The target is a bacterial polymerase nucleotidyl transferase domain-containing protein.

Target sequence: MRKKSRAEPVTLEKESVKNLLRTLMPELRRIYRVRSLALFGSVVRGEARARSDIDLLVEFEDADFPVSLLEFISLRNFLSDKLGRRVDLVEKQTLRPTLRERILREAESI

Starting minibinder: SKDELEKILIKILSELLGDKGEEAFEELKKQFERMENPEAGKKWVTRHLKEIFKKTGKLDDEEQDEYIKIFLEYFQ

Backbone model:
């Protein structure tokens, strides 16, 4: 059961999602150590359905300590709450090369 | 069984992370499936578990090693 703190769902259209994410980027950079964020998947392809995840590719700043699993989950939940939609967050640096290449071909930077 | 092992691993993470334990386990599963190969996935899981253990400060080195072995039985 989800907590009652989620924003109204963003329209599952890529420019709408990208615009909302752009407003969040300063906070993502400062608090969550995000270097870059990109949208991919069904939303980018114009194939999203009402229950589709918003697929996001993230790259973190280099730091003395890597981003922990807890920090990663916190970021995913923050994005999901702000977008009002389920988010599938994917870390660019850990992907198998073939999957990374596929995602990068369609990914659109925020 | 795999189901029983999964419950044990969720319990371990819940003792360390509280109500975030099951969510942490499910994220480990999801990310493991995306890894380059099982060996890379095991290293990735091991690294994140060590980071969790270090931040929570509840386990000595021997306990950490024992838990990592149990997790890696699940992540093949």
């Amino acid at each position: 059961m989800r907590k009652k703190s989620r924003a109204e769902p963003v329209t599952l259209e890529k420019e709408s999602v990208k615009n909302l994410l752009r407003t969040l980027m300063p906070e993502l950079r400062r608090i969550y150590r995000v270097r870059s964020l990109a949208l991919f998947g069904s939303v980018v392809r114009g194939e999203a359905r009402a229950r589709s995840d918003i697929d996001l590719l993230v790259e973190f700043e280099d730091a003395d300590f890597p981003v922990s699993l807890l920090e990663f989950i916190s970021l995913r939940n923050f994005l999901s709450d702000k977008l009002g939609r389920r988010v599938d967050l994917v870390e660019k640096q850990t992907l198998r090369p073939t999957l990374r290449e596929r995602i990068l071909r369609e990914a659109e930077s925020i | 069984s795999k189901d029983e092992l999964e419950k044990i691993l969720i319990k371990i993470l819940s003792e360390l992370l509280g109500d975030k334990g099951e969510e942490a386990f499910e994220e480990l599963k999801k990310q493991f499936e995306r890894m380059e190969n099982p060996e890379a996935g095991k290293k990735w899981v091991t690294r994140h578990l060590k980071e969790i253990f270090k931040k929570t400060g509840k386990l000595d080195d021997e306990e950490q090693d024992e838990y990592i072995k149990i997790f890696l039985e699940y992540f093949q």

All structures and outcomes here are computed predictions, and none was measured in an assay.

## Candidate 1

The first swap was K to Y at position 20 of the binder, where the lysine had no lasting contact with the target. The modelled interface was essentially unchanged. Tyrosine found no partner either, and the starting design remained the incumbent.

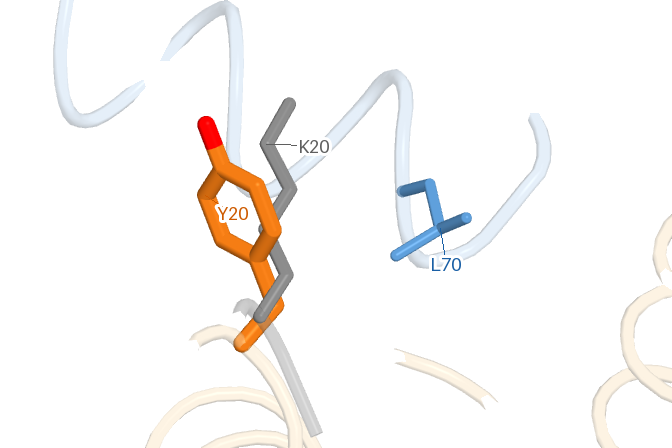
K to Y at position 20 with target L70, showing the old side chain in gray, the new in orange and target residues in blue. Only one of the repeated predictions is pictured each time, with dashes for its possible hydrogen bonds; the text follows the consensus of the predictions, so the two can differ.

## Candidate 2

The swaps were E to K at position 23, Q to H at 31, E to K at 51 and I to G at 52. Binder E23 had rested on target I73, salt-bridged to R76 and hydrogen-bonded to N77. Q31 had met target F72 and the L89 backbone, while E51 and I52 grazed S68 and L69, respectively.

The modelled interface deteriorated sharply, leaving no reliable pose. Lysine at 23 may have repelled target R76, though no swap was isolated.

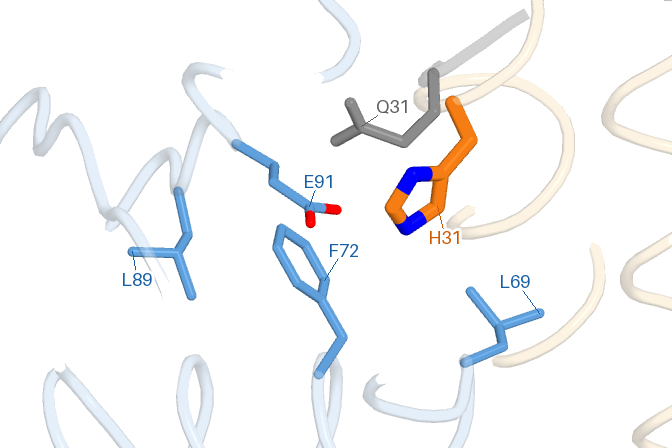
Q to H at position 31, laid onto the earlier design's pose, with target L69, F72, L89 and E91.

## Candidate 3

This candidate combined A to G at position 24 with E to R at 33. The alanine had brushed target L69 and I73, and E33 had a backbone hydrogen bond to target R96.

The modelled interface deteriorated, and the binder's placement became uncertain. Glycine could have loosened the second helix, or arginine could have been repelled by R96.

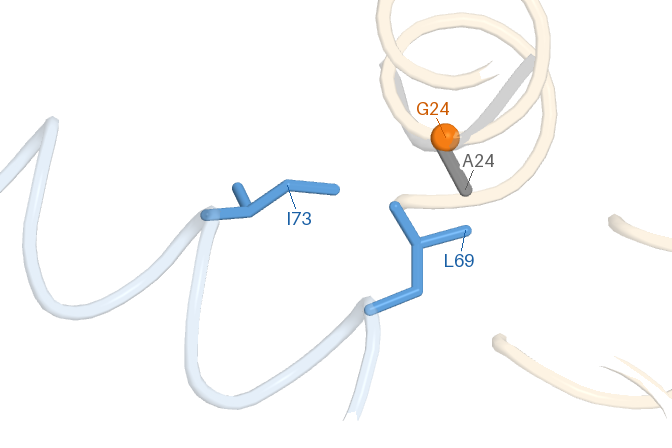
A to G at position 24, with target L69 and I73.

## Candidate 4

The swaps were E to D at position 15, E to Q at 23, E to M at 27 and R to Y at 47. Binder E23 and E27 had both salt-bridged to target R76, with E27 also lying across L69, F72 and I73. R47 had skimmed target P66, and E15 had no stable partner.

The modelled interface improved, making this the incumbent. Q23 stayed against target I73 and hydrogen-bonded to R76 and N77, M27 covered L69, F72 and I73, Y47 settled on P66, and D15 remained free. Binder K30 lost its salt bridge to target D88, and Q31 its bond to the L89 backbone. Methionine probably suited the hydrophobic patch better than glutamate, but the gain belonged to the set.

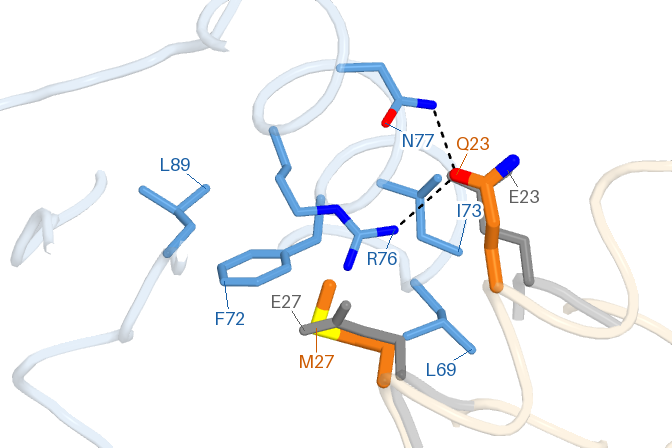
E to M at position 27 and E to Q at 23, with target L69, F72, I73, R76, N77 and L89.

## Candidate 5

Next came R to N at position 34, Y to F at 47, H to Y at 48 and K to S at 55. Binder R34 had salt-bridged to target D88, leaned on L95 and L99, and shared a backbone hydrogen bond with R96. Y47 had touched target P66, H48 had met S68 and hydrogen-bonded to L69's backbone while lying against that residue, and K55 had touched L70.

A steep deterioration of the modelled interface followed, with no dependable pose. Asparagine lacks arginine's reach and charge, a plausible cause, though tyrosine may also have crowded position 48.

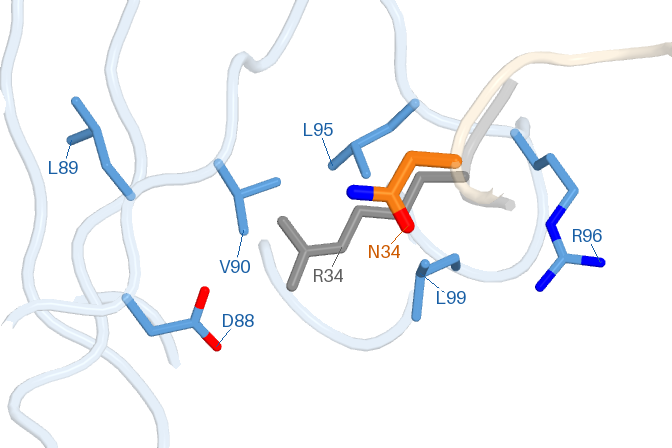
R to N at position 34, with target D88, L89, V90, L95, R96 and L99.

## Candidate 6

A to G at position 24 was paired with L to F at 28. Binder A24 had lightly touched target L69 and I73, and L28 had sat against L69.

The modelled interface deteriorated badly and could not be placed with confidence. Glycine may have weakened the helix, and phenylalanine may have been too bulky beside L69.

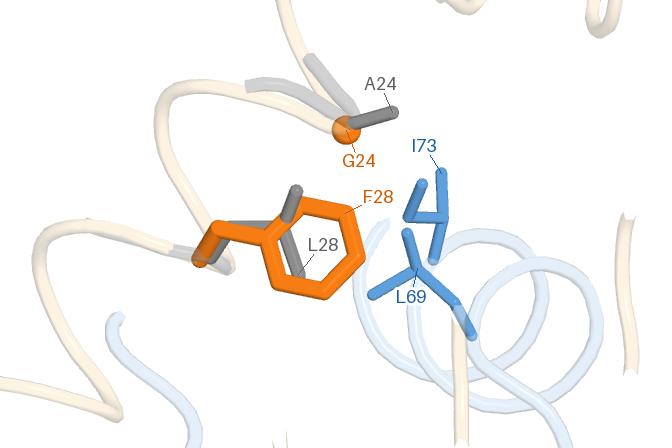
A to G at position 24 and L to F at 28, with target L69 and I73.

## Candidate 7

The swaps were E to R at position 36 and Y to K at 47. The loop glutamate had brushed target T94, R96 and P97, and the tyrosine had rested on P66.

Together they made the modelled interface deteriorate. R36 kept the same faint contacts, while K47 only grazed P66. Losing the ring against proline, or bringing positive charge near R96, could explain the result.

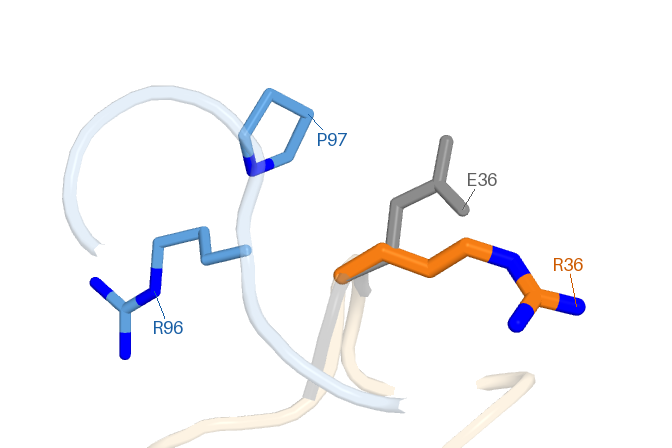
E to R at position 36, with target R96 and P97.

## Candidate 8

The only swap was A to V at position 24, where alanine had just reached target L69 and I73.

The modelled interface improved, and valine was carried forward. V24 pressed against target I73. Elsewhere, binder W44 gained contact with target L69, while binder L17 slipped from L70. The larger hydrophobic side chain probably filled space that alanine had left open.

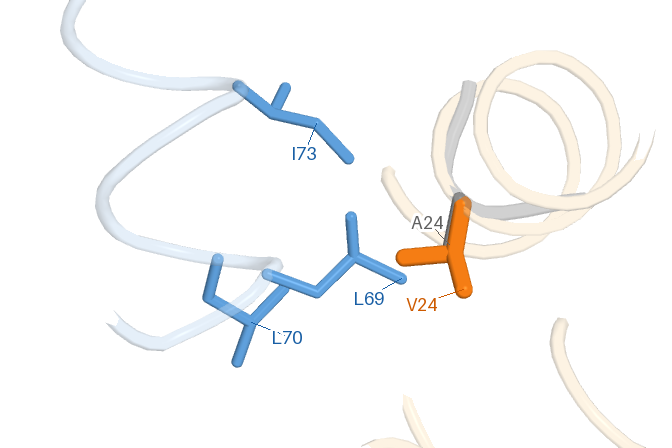
A to V at position 24, with target L69, L70 and I73.

## Candidate 9

Q to M at position 31 came with E to D at 36. In the incumbent, Q31 had skimmed target T94, and E36 had lain against R96 and P97.

This pair improved the modelled interface, and both swaps were kept. M31 reached target F72, and D36 stayed against R96. Methionine may have extended the hydrophobic coverage, although its share could not be separated from aspartate's.

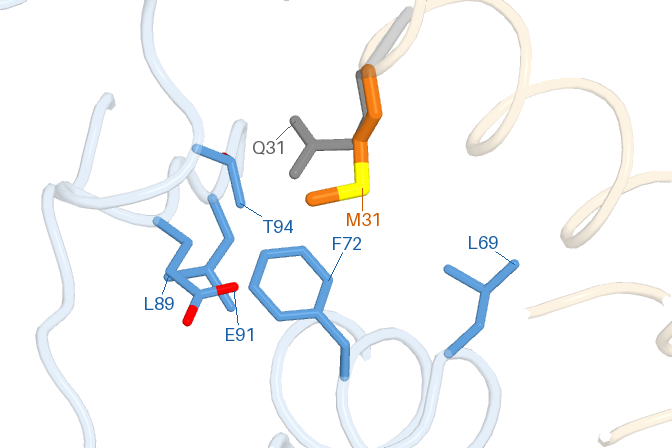
Q to M at position 31, with target L69, F72, L89, E91 and T94.

## Candidate 10

The swaps were L to G at position 9 and K to L at 20. Binder L9 had no persistent target contact, and K20 had grazed target N77.

Again the modelled interface improved, giving a new incumbent. G9 stayed out of contact and L20 merely brushed target I73, so the contacts did little to explain the gain.

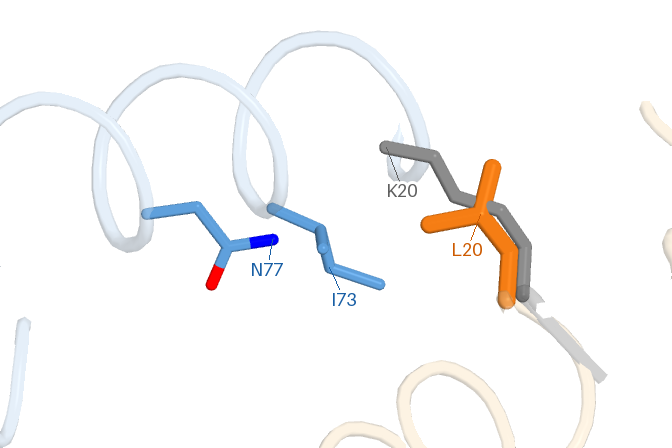
K to L at position 20, with target I73 and N77.

## Candidate 11

V to A at position 24 was combined with E to T at 51. Valine had pressed on target I73, while E51 had no regular partner.

The modelled interface deteriorated. A24 only skimmed target L69 and I73, and T51 remained free. Binder W44 lost target L69, and binder I52 lost L70, pointing to the smaller side chain at 24 as the likelier cause.

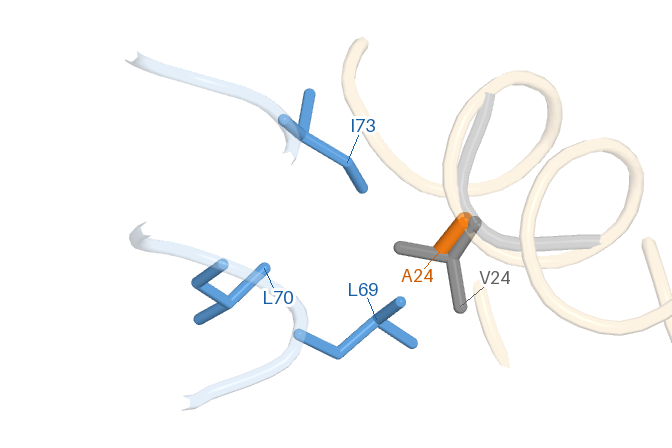
V to A at position 24, with target L69, L70 and I73.

## Candidate 12

This candidate carried K to Y at position 30 and M to Q at 31. Binder K30 had sat near the similarly charged target R76, and M31 now rested on T94.

The deterioration in the modelled interface was large. Y30 met target V90 and Q31 hydrogen-bonded to T94, but binder R34 lost its salt bridge to D88. The new contacts apparently could not repay that loss. Tyrosine may have disturbed the bridge, which had coexisted with Q31 earlier.

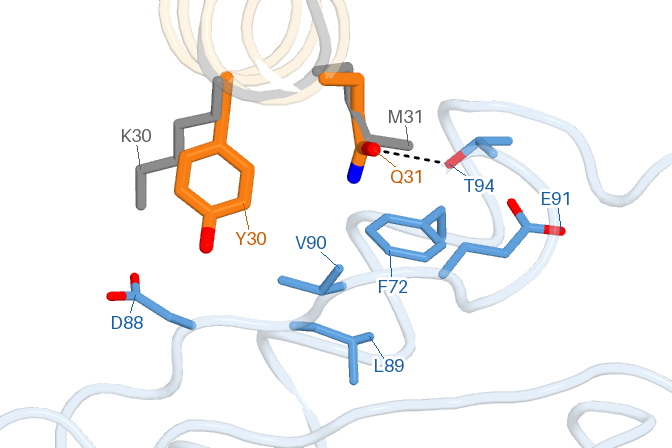
M to Q at position 31 and K to Y at 30, with target F72, D88, L89, V90, E91 and T94.

## Candidate 13

The swaps were M to I at position 27, R to S at 34, Y to I at 47 and E to D at 51. Binder M27 had covered target L69, F72 and I73, and R34 had engaged D88, L95, R96 and L99. Y47 had lain on P66, and E51 had been free.

The modelled interface deteriorated severely. I27 retained methionine's partners, but S34 kept only the backbone bond to target R96, I47 left P66, and D51 just reached S68. Binder K30 picked up target D88, and binder I52 met L69. These gains probably could not replace the arginine and tyrosine contacts.

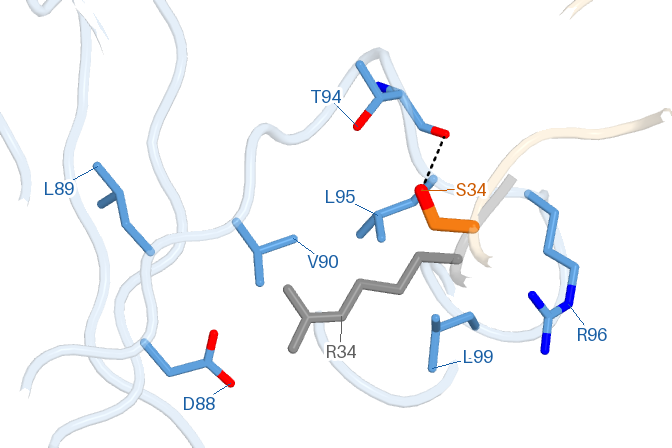
R to S at position 34, with target D88, L89, V90, T94, L95, R96 and L99.

## Candidate 14

V to A at position 24 was tested alone, at the residue seated against target I73.

The modelled interface deteriorated. Alanine only brushed target L69 and I73, and binder W44 and I52 again lost L69 and L70. This isolated the effect and suggested that valine also helped seat the third helix.

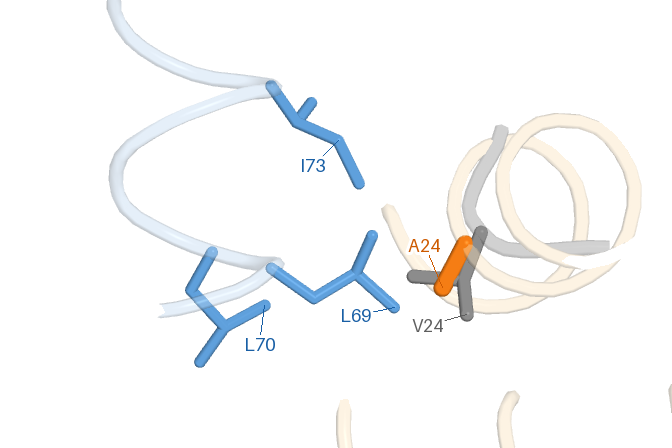
V to A at position 24, with target L69, L70 and I73.

## Candidate 15

The swaps were L to F at position 17, R to G at 34, Y to R at 47 and K to G at 55. Binder L17 had grazed target L70, R34 had held D88, L95, R96 and L99, and Y47 had touched P66. K55 no longer had a stable partner.

The modelled interface deteriorated drastically, and no trustworthy pose emerged. Removing R34's side chain was a likely contributor, though the added glycines could also have destabilized their helices.

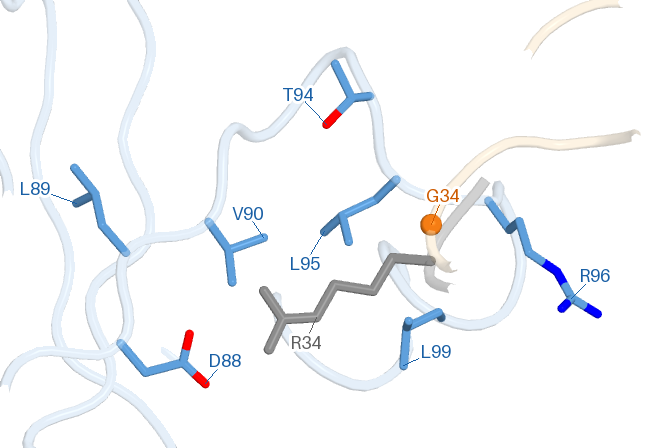
R to G at position 34, with target D88, L89, V90, T94, L95, R96 and L99.

## Candidate 16

The swap was D to E at position 19, a binder loop residue with no sustained target contact.

The modelled interface held level, and the incumbent stayed. Glutamate preserved the charge and likewise found no partner.

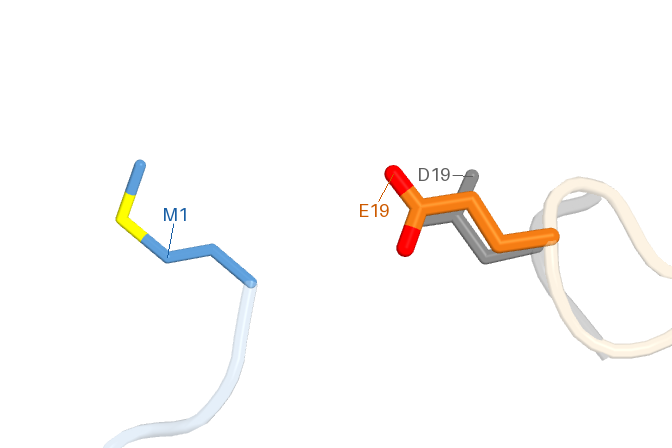
D to E at position 19, with target M1.

## The resulting design

Candidate 10 was the best overall, with a confidently modelled interface that was much improved over the start. It combined the swaps from candidates 4, 8, 9 and 10.

Final sequence: SKDELEKIGIKILSDLLGDLGEQVFEMLKKMFERMDNPEAGKKWVTYHLKEIFKKTGKLDDEEQDEYIKIFLEYFQ

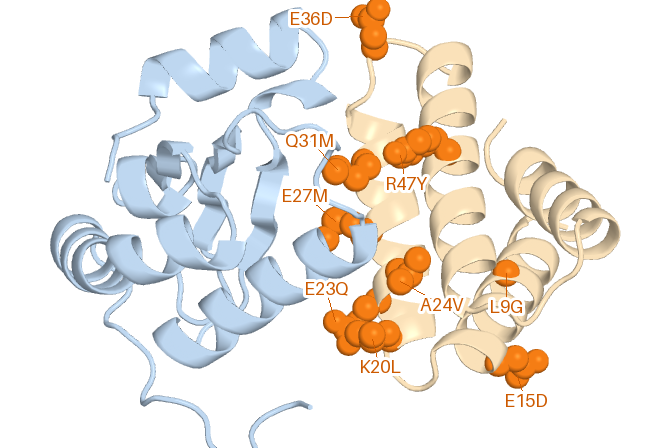
The whole final complex, with the target pale blue, the binder pale orange and side chains that differ from the start as orange spheres.

## What the target wants

The predictions favored hydrophobic coverage of the target helix bearing L69, L70, F72 and I73, supplied by binder V24, M27, L28, W44 and I52, with H48 also against L69. Valine over alanine at 24 was the only gain isolated by single swaps.

Around that patch, they favored a hydrogen-bonding glutamine at 23 for target R76 and N77, methionine at 31 near F72 and T94, and an aromatic ring at 47 against P66. Position 34 appeared to need a long, positive side chain that bridged to target D88 and lay along L95 and L99. Nearby, binder M35 met target T94, and acidic E33 and D36 adjoined R96.

The predictions disfavored alanine or glycine at 24. With less certainty, because the swaps came in groups, they also disfavored shortening R34, removing the ring at 47, adding aromatic bulk at 28, 30 or 48, and placing positive charge at 23, 33 or 36 near the target's arginines.